Mutating a minibinder against a viral tail protein

The target is a tail protein from a viral metagenome: MAIRPKKFDRGKVMSLGISASATLTKFNICYMDSGYLSAGAGGENEAEYVCLETVTDATAVDGSTKALVLPIDGTIVFEMLTGTTPVQATHVGNDYDLADAASIDLTATTDKVFHIDRIVNATDKLVEGRFNKPAIA

The starting binder has 70 residues: SLSYKETEKVIKKNWPIIADALDKYFGLDKKKLSLSDSRDLRIAIAFHDLLAEDIRKEGDDEKFAAIVNA

The predicted pose of the binder on its target:
């Protein structure tokens, strides 16, 4: 399962240090934990970046391994899996929680992390939208 | 799947296809992309598998073969 970044400025791509012994998964969310990147699991405060590289830090030293990331700044468009079938009149234009590090839960509206702009393919359970939280540098 | 070095080789060999796909599928202005920019090369490497998937879905077998074979 992967987040597909769409319609972004290449200048927003960053190379940031990862936490000691962390593993980041390509096209999953990640977040800063005490100054270094940790893998996200779908929590509302974990959607700070999308990791562009699968990396594992083998050094056990904070920041020695770096990963390319794309900041979640509210302007970058993403394609996301919804787990269940999206419906135009019900879901488009509304905000939902993440189900995990790479997908949306259409039944959950507590955190309202992701805004759905359109359905890409309802049968494939694909939507397009943007995260509501701006990037924090 | 291709190794990092194999992917880099394919990208360099097929840059017009790669840059066009990055522009078409991800909105990266191809006129601003350059192989001499190490960040642009790393971005192309990172997105290579998504580019291949999108090209395959559009049925362009020649472009697909060009970017998945070292």
């Amino acid at each position: 399962m992967a987040i597909r970044p769409k319609k972004f400025d290449r200048g927003k791509v960053m190379s940031l240090g990862i936490s000691a012994s962390a593993t980041l998964t390509k096209f999953n969310i990640c977040y800063m934990d005490s100054g270094y990147l940790s893998a996200g699991a779908g929590g509302e405060n974990e959607a700070e970046y999308v990791c562009l590289e699968t990396v594992t830090d083998a050094t056990a030293v904070d920041g020695s391994t770096k990963a390319l990331v794309l900041p979640i700044d509210g302007t970058i468009v993403f394609e996301m899996l919804t787990g269940t079938t999206p419906v135009q009149a019900t879901h488009v234009g509304n905000d939902y929680d993440l189900a995990d590090a790479a997908s949306i839960d259409l039944t959950a509206t507590t955190d309202k992390v992701f805004h759905i702009d359109r359905i890409v393919n309802a049968t494939d359970k694909l939507v397009e939208g943007r995260f509501n939280k701006p990037a924090i540098a | 799947s291709l190794s990092y070095k194999e992917t880099e080789k394919v990208i360099k060999k097929n840059w017009p296809i790669i840059a066009d796909a990055l522009d078409k599928y991800f909105g990266l202005d191809k006129k601003k992309l350059s192989l001499s920019d190490s960040r642009d090369l790393r971005i192309a490497i990172a997105f290579h598998d998504l580019l291949a998937e999108d090209i395959r879905k559009e049925g362009d077998d020649e472009k697909f073969a060009a970017i998945v074979n070292a």

All structures, and all judgments of whether a mutation strengthens, weakens or preserves binding, are computed rather than measured.

The first variant carries Ile43→Gln/Phe47→Leu in the binder's second helix. Ile43 rests on target Val13, and Phe47 lies against target Pro5, Phe8, Phe27 and Leu52. The predicted binding verdict is neutral, so the starting design remains the incumbent, the design from which the next variant is made. Both new side chains only graze the target, but contacts gained elsewhere, including binder Phe26 with target Phe8, may compensate.

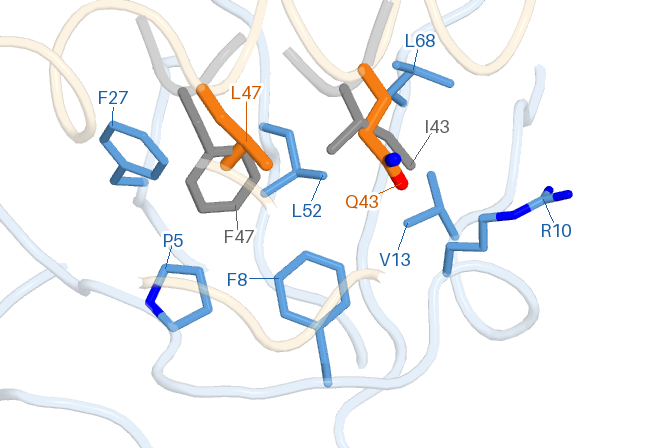
Ile43→Gln/Phe47→Leu, with old side chains gray, new ones orange, and target residues, including Phe8, Val13 and Phe27, blue. These views use one predicted model apiece and draw its polar contacts as dashes; the description keeps to bonds found in a majority of the models.

Phe26→Leu/Asp40→Ala alters the first and second helices. Phe26 lies along target Arg4, Pro5 and Lys6 and makes a backbone hydrogen bond with Lys7, while Asp40 forms a salt bridge with target Arg10. Modelled binding is impaired. Leu26 shifts to target Phe8, and Ala40 has no steady partner. Losing the charge pair is a plausible cause, though the mutations are not separated.

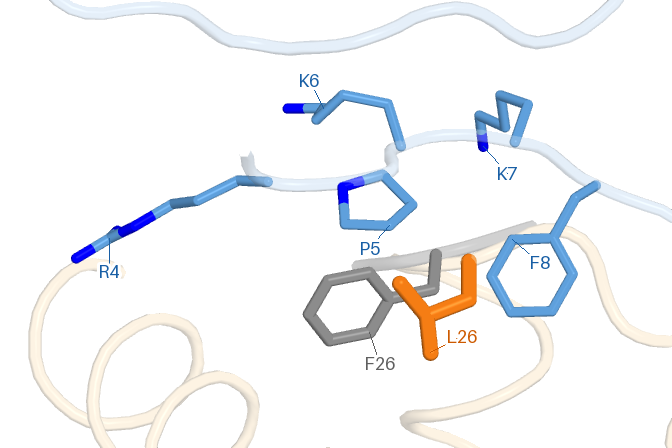
Phe26→Leu beside target residues Arg4 to Phe8.

Tyr25→Leu changes a first-helix residue whose backbone hydrogen-bonds to target Lys6. The mutation is predicted to do little to binding. Leu25 only brushes target Lys6 and Lys7, which suggests that neither the ring nor that bond is essential.

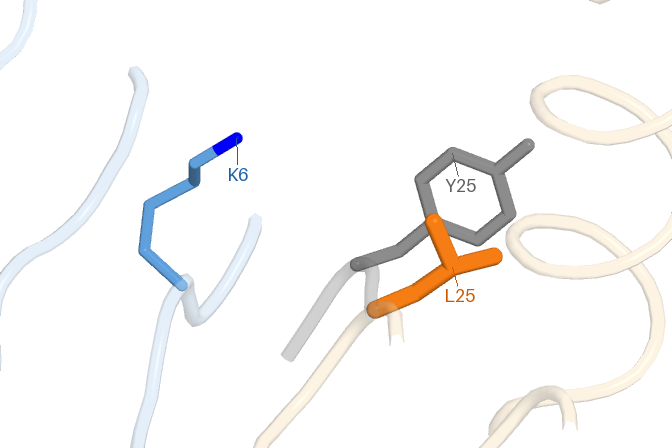
Tyr25→Leu beside target Lys6.

Asp23→Glu/Asp61→Glu lengthens acids in the first and third helices, neither in steady contact with the target. Computed binding is up, and this variant becomes the incumbent. The glutamates also lack steady target partners, so the contacts do not explain the gain.

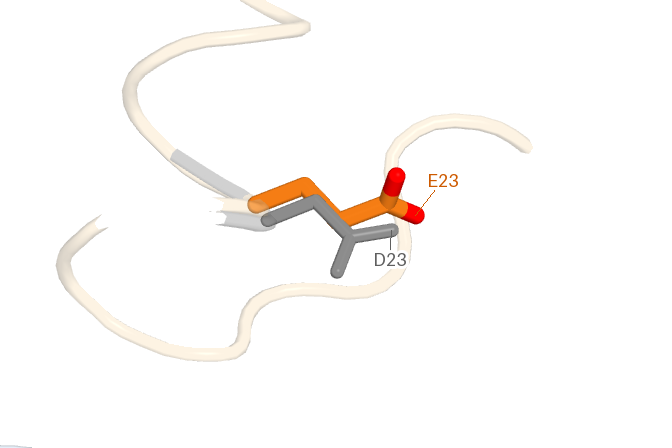
Asp23→Glu, with no target residue near enough to draw.

Asp49→Leu/Asp54→Glu replaces second-helix acids that pair with target Lys26 and Arg4, respectively. With these mutations in place, predicted binding falls. Both salt bridges disappear: Leu49 finds no partner, and Glu54 sits near target Glu79. Exchanging attraction for repulsion at position 54 probably contributes.

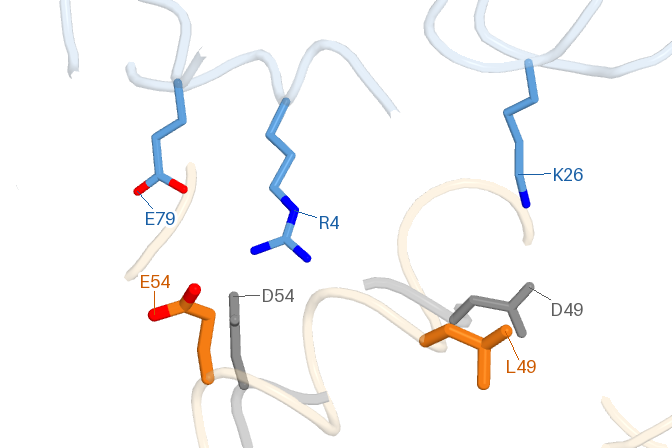
Asp49→Leu/Asp54→Glu with target Arg4, Lys26 and Glu79.

Leu28→Thr/Asp37→Arg lies in the loop between the first two helices, where Leu28 leans on target Phe8 and Arg10, and Asp37 pairs with that arginine. The computed verdict is unfavorable. Thr28 scarcely reaches the arginine, and Arg37 holds no steady contact. Reduced nonpolar contact and a charge reversal near a basic residue could each be responsible.

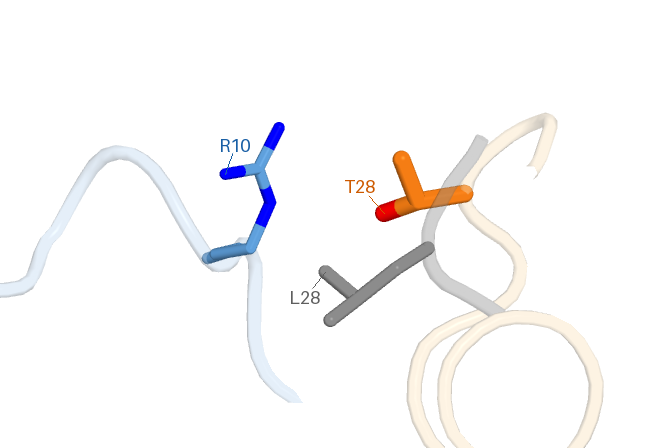
Leu28→Thr near target Arg10, with the old binder superimposed on the new pose.

In Tyr25→Phe/Asp40→Glu, the incumbent's tyrosine only skims target Lys6, while its aspartate pairs with target Arg10. Binding is predicted to be impaired. Phe25 behaves much like tyrosine and Glu40 keeps the salt bridge, but binder Asp37 loses its own bridge to the same arginine. The longer acid may disturb that shared arrangement.

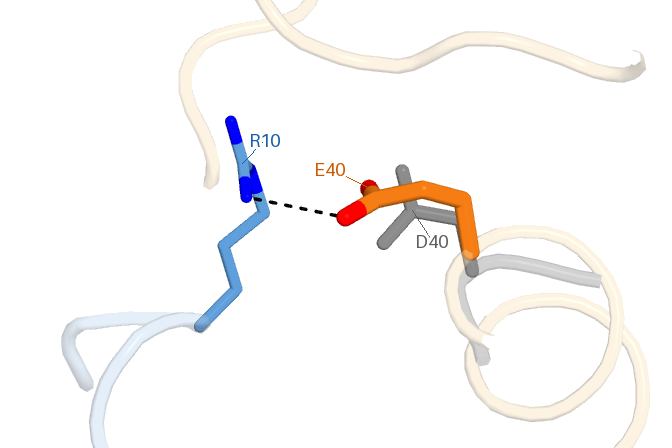
Asp40→Glu beside target Arg10.

Leu33→Asp/Asp54→Trp changes a loop residue at the fringe of target Arg10 and the acid paired with target Arg4. The prediction is a large reduction in binding. No reliable bound arrangement emerges, so new contacts cannot be assigned, although tryptophan necessarily gives up the salt bridge.

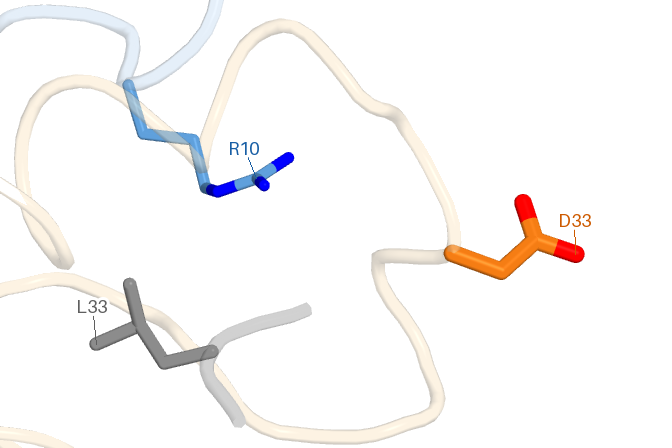
Leu33→Asp near target Arg10, with the variant superimposed on the earlier design's pose.

Lys32→Asp/Asp49→Gln alters a loop lysine that grazes target Arg10 and the acid paired with target Lys26. Computed binding is essentially flat, and the incumbent stays. Asp32 remains peripheral and Gln49 has no steady contact, suggesting that the bridge from position 49 is dispensable.

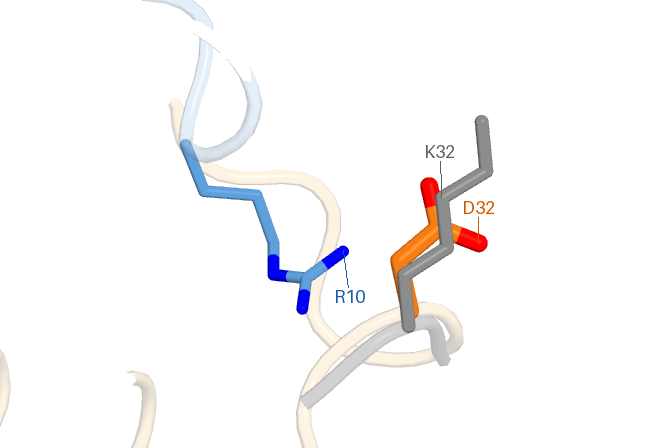
Lys32→Asp near target Arg10.

Tyr25→Glu/Leu50→Ile replaces the tyrosine near target Lys6 and a second-helix leucine resting on target Arg4 and Phe27. With this pair in place, modelled binding falls. Ile50 keeps the same partners. Glu25 forms a salt bridge with target Arg4, but binder Glu53 loses its own, and binder Phe26 loses its backbone bond to target Lys7. The new charge pair may merely displace existing interactions.

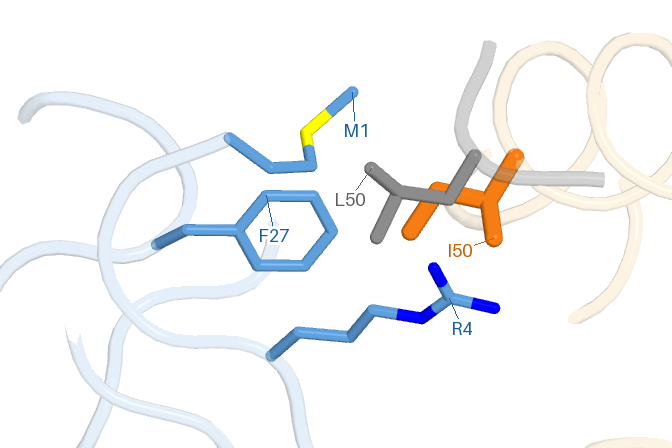
Leu50→Ile with target Met1, Arg4 and Phe27.

Arg39→Ile changes a second-helix residue that touches target Val13 and hydrogen-bonds to its backbone. The predicted verdict is favorable, and Ile39 joins the incumbent. It lies against target Arg10 and Leu68, while binder Phe26 settles against target Pro5 and Phe8. Isoleucine probably suits this site because it offers nonpolar surface and removes a positive charge beside the target's arginine.

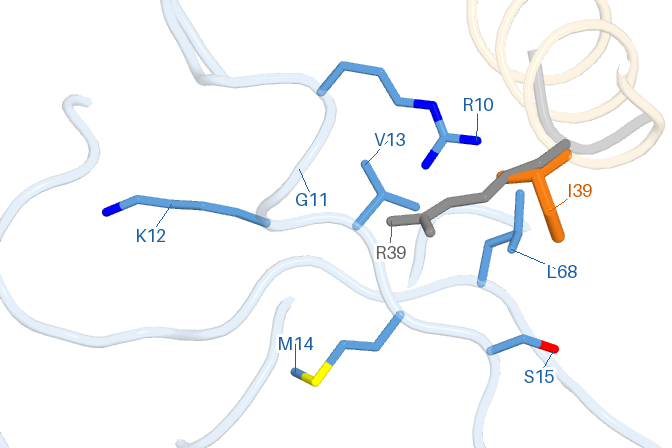
Arg39→Ile with target Arg10 to Ser15 and Leu68.

Phe26→Met/Asp49→Met removes a ring that now touches target Arg4, Pro5 and Phe8, along with the acid paired with target Lys26. Predicted binding is preserved, and the incumbent is retained. Met26 still touches target Phe8, though without the former backbone bond, and Met49 has no steady partner. A flexible nonpolar chain seems an adequate substitute for the ring.

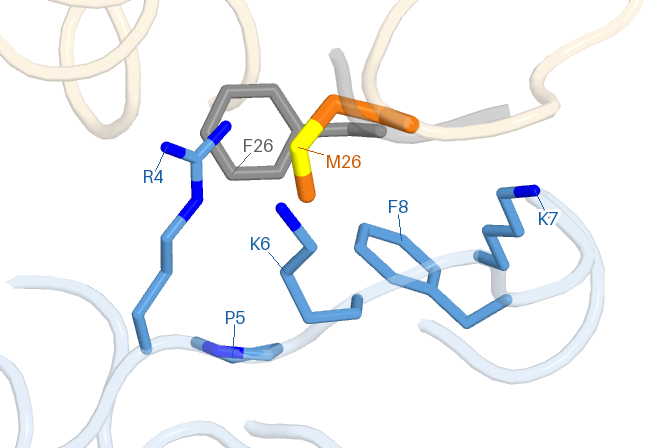
Phe26→Met beside target residues Arg4 to Phe8.

Arg42→Lys/Ile43→Trp alters neighbors in the second helix. Arg42 pairs with target Glu53 and rests on target Leu68, while Ile43 touches target Arg10 and Val13. The mutations are predicted to reduce binding sharply, and the binder cannot be placed with confidence. Tryptophan may be too bulky here, though lysine's shorter reach could also matter.

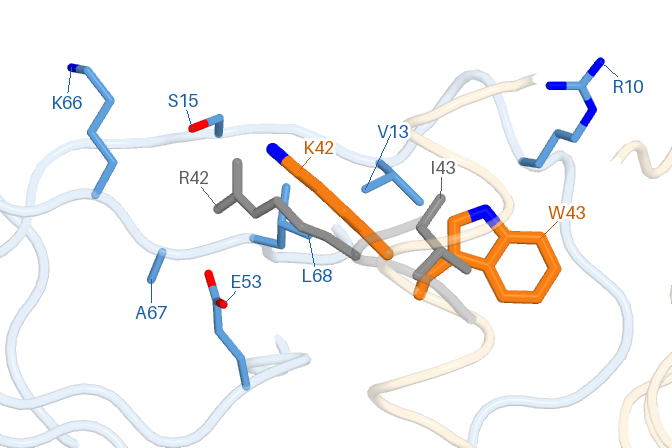
Arg42→Lys/Ile43→Trp with target residues including Arg10, Val13, Glu53 and Leu68.

Ala46→Phe/Phe47→Trp enlarges the next turn of that helix. Ala46 touches target Leu52 and bonds through its backbone to target Lys26, and Phe47 occupies the nonpolar patch around target Phe8 and Phe27. Computed binding is far down, with no dependable model of the complex. Overcrowding is a likely reason, but neither mutation can be singled out.

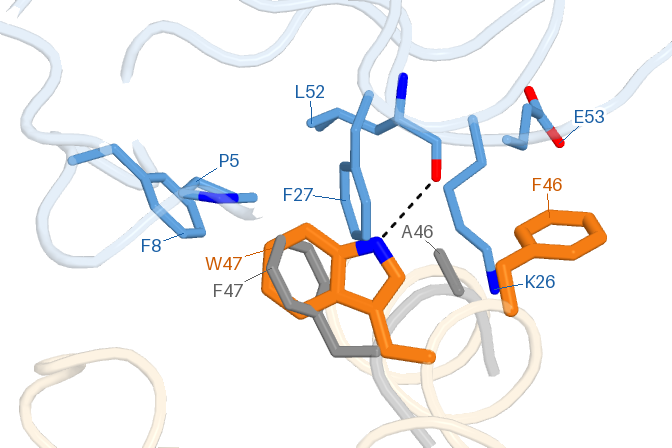
Ala46→Phe/Phe47→Trp with target residues including Phe8, Lys26, Phe27 and Leu52.

Gly27→Asp adds a side chain where the binder's loop skims target Lys7 and Phe8. With aspartate in place, predicted binding falls. Asp27 forms no salt bridge with the nearby lysines, and backbone hydrogen bonds are lost from binder Lys24 to target Lys7 and from binder Phe26 to target Phe8. Glycine may permit a turn that aligns those bonds.

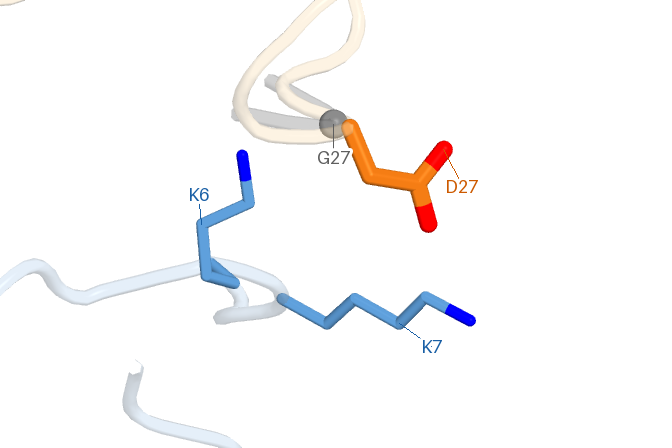
Gly27→Asp beside target Lys6 and Lys7.

Lys24→Trp/Phe26→Trp replaces the first-helix residues whose backbones bond to target Lys7 and Phe8. The computed verdict is strongly unfavorable. Trp24 has no steady contact, while Trp26 lies against target Arg4 and Lys6 and bonds to the target backbone at Pro5 and Lys7. The larger rings may pull this segment away from target Phe8, though the contacts do not fully explain so large a loss.

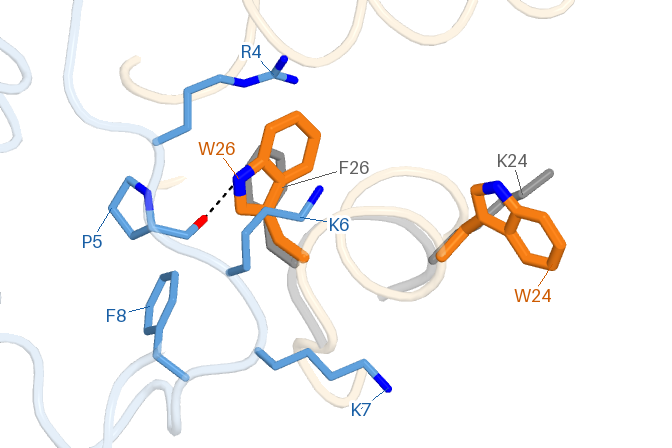
Lys24→Trp/Phe26→Trp beside target residues Arg4 to Phe8.

Ala19→Val/Phe47→Leu changes a first-helix alanine with no steady target contact and the ring lying against target Pro5, Phe8, Phe27 and Leu52. Modelled binding is improved, and both mutations enter the incumbent. Val19 has no steady partner, Leu47 retains target Phe8 and Phe27, and binder Leu33 closes on target Arg10. Leucine may fit more easily or valine may stabilize the binder, but since Leu47 also appears in the neutral variant with Gln43, credit remains uncertain.

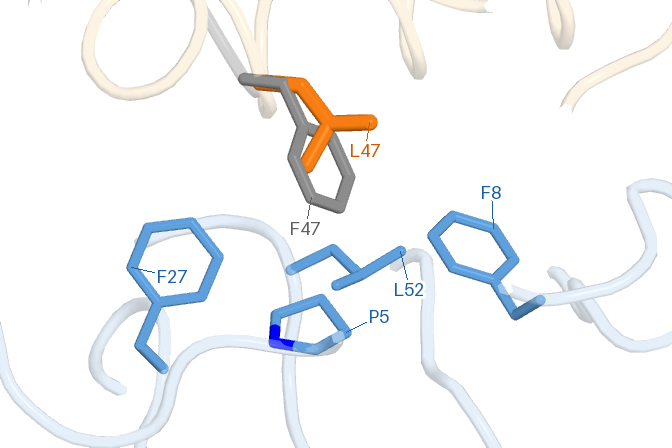
Phe47→Leu with target Pro5, Phe8, Phe27 and Leu52.

Ser34→Lys changes a loop residue without a steady target partner. It is predicted to leave binding much the same and is not kept. Lys34 likewise finds no partner, and binder Leu33 loosens from target Arg10, apparently at little cost.

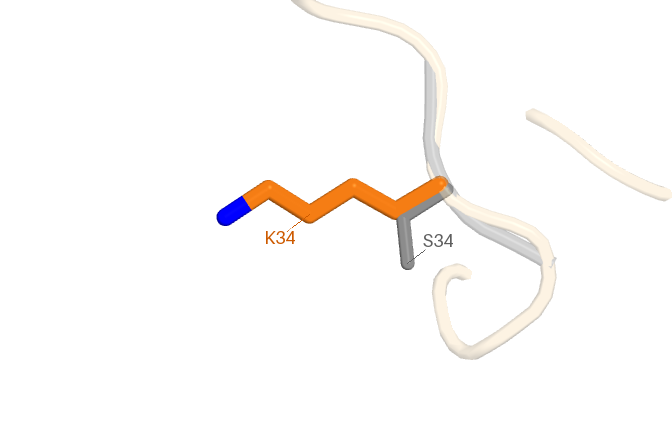
Ser34→Lys, with no target residue near enough to draw.

Tyr25→Pro/Ile43→Phe replaces a tyrosine now grazing target Arg4 and Lys7 and the isoleucine on target Arg10 and Val13. Computed binding is steeply down, and no trustworthy placement results. Proline may distort the first helix, and phenylalanine, like tryptophan, may overfill position 43.

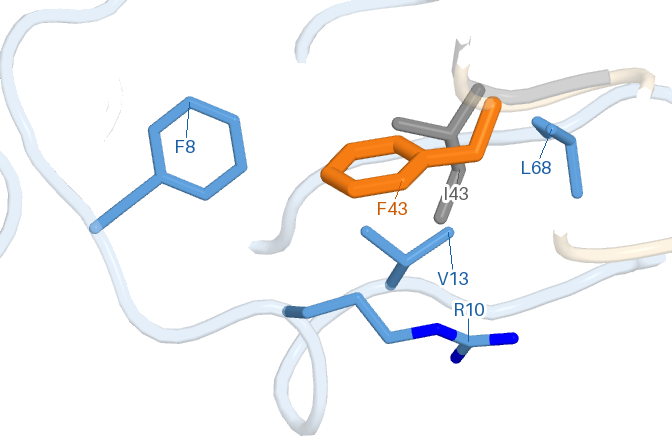
Ile43→Phe with target Phe8, Arg10, Val13 and Leu68.

The best design overall carries Ala19→Val/Asp23→Glu/Arg39→Ile/Phe47→Leu/Asp61→Glu and is predicted to bind far better than the starting design. Its sequence is: SLSYKETEKVIKKNWPIIVDALEKYFGLDKKKLSLSDSIDLRIAIALHDLLAEDIRKEGDEEKFAAIVNA

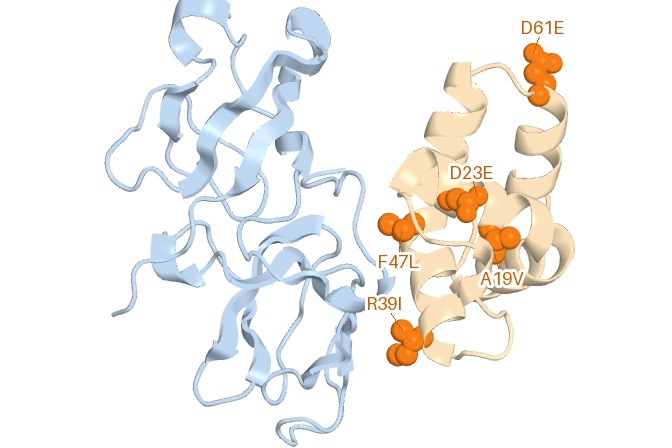
The final complex, with the target pale blue, the binder pale orange, and side chains that differ from the start as orange spheres.

Against this target, the predictions favor a compact nonpolar face bordered by complementary charges. On the binder's second helix, Ile39 and Ile43 cover target Arg10, Val13 and Leu68, while Ala46, Leu47 and Leu50 meet the patch formed by target Phe8, Phe27 and Leu52. Of the retained mutations, only Arg39→Ile shows its predicted benefit in isolation. Around this face, the models favor aspartates at binder positions 37 and 40 for target Arg10 and at 54 for target Arg4, and they retain Arg42 opposite target Glu53. Near target Phe8, they favor phenylalanine or methionine at binder position 26, glycine at 27 and leucine at 28.

Binder positions 32, 34 and 49 appear more tolerant. The predictions argue against removing or lengthening the key aspartates, placing proline in the first helix, or adding aromatic bulk at positions 24, 26, 43, 46 and 47, although each of these warnings rests on paired mutations.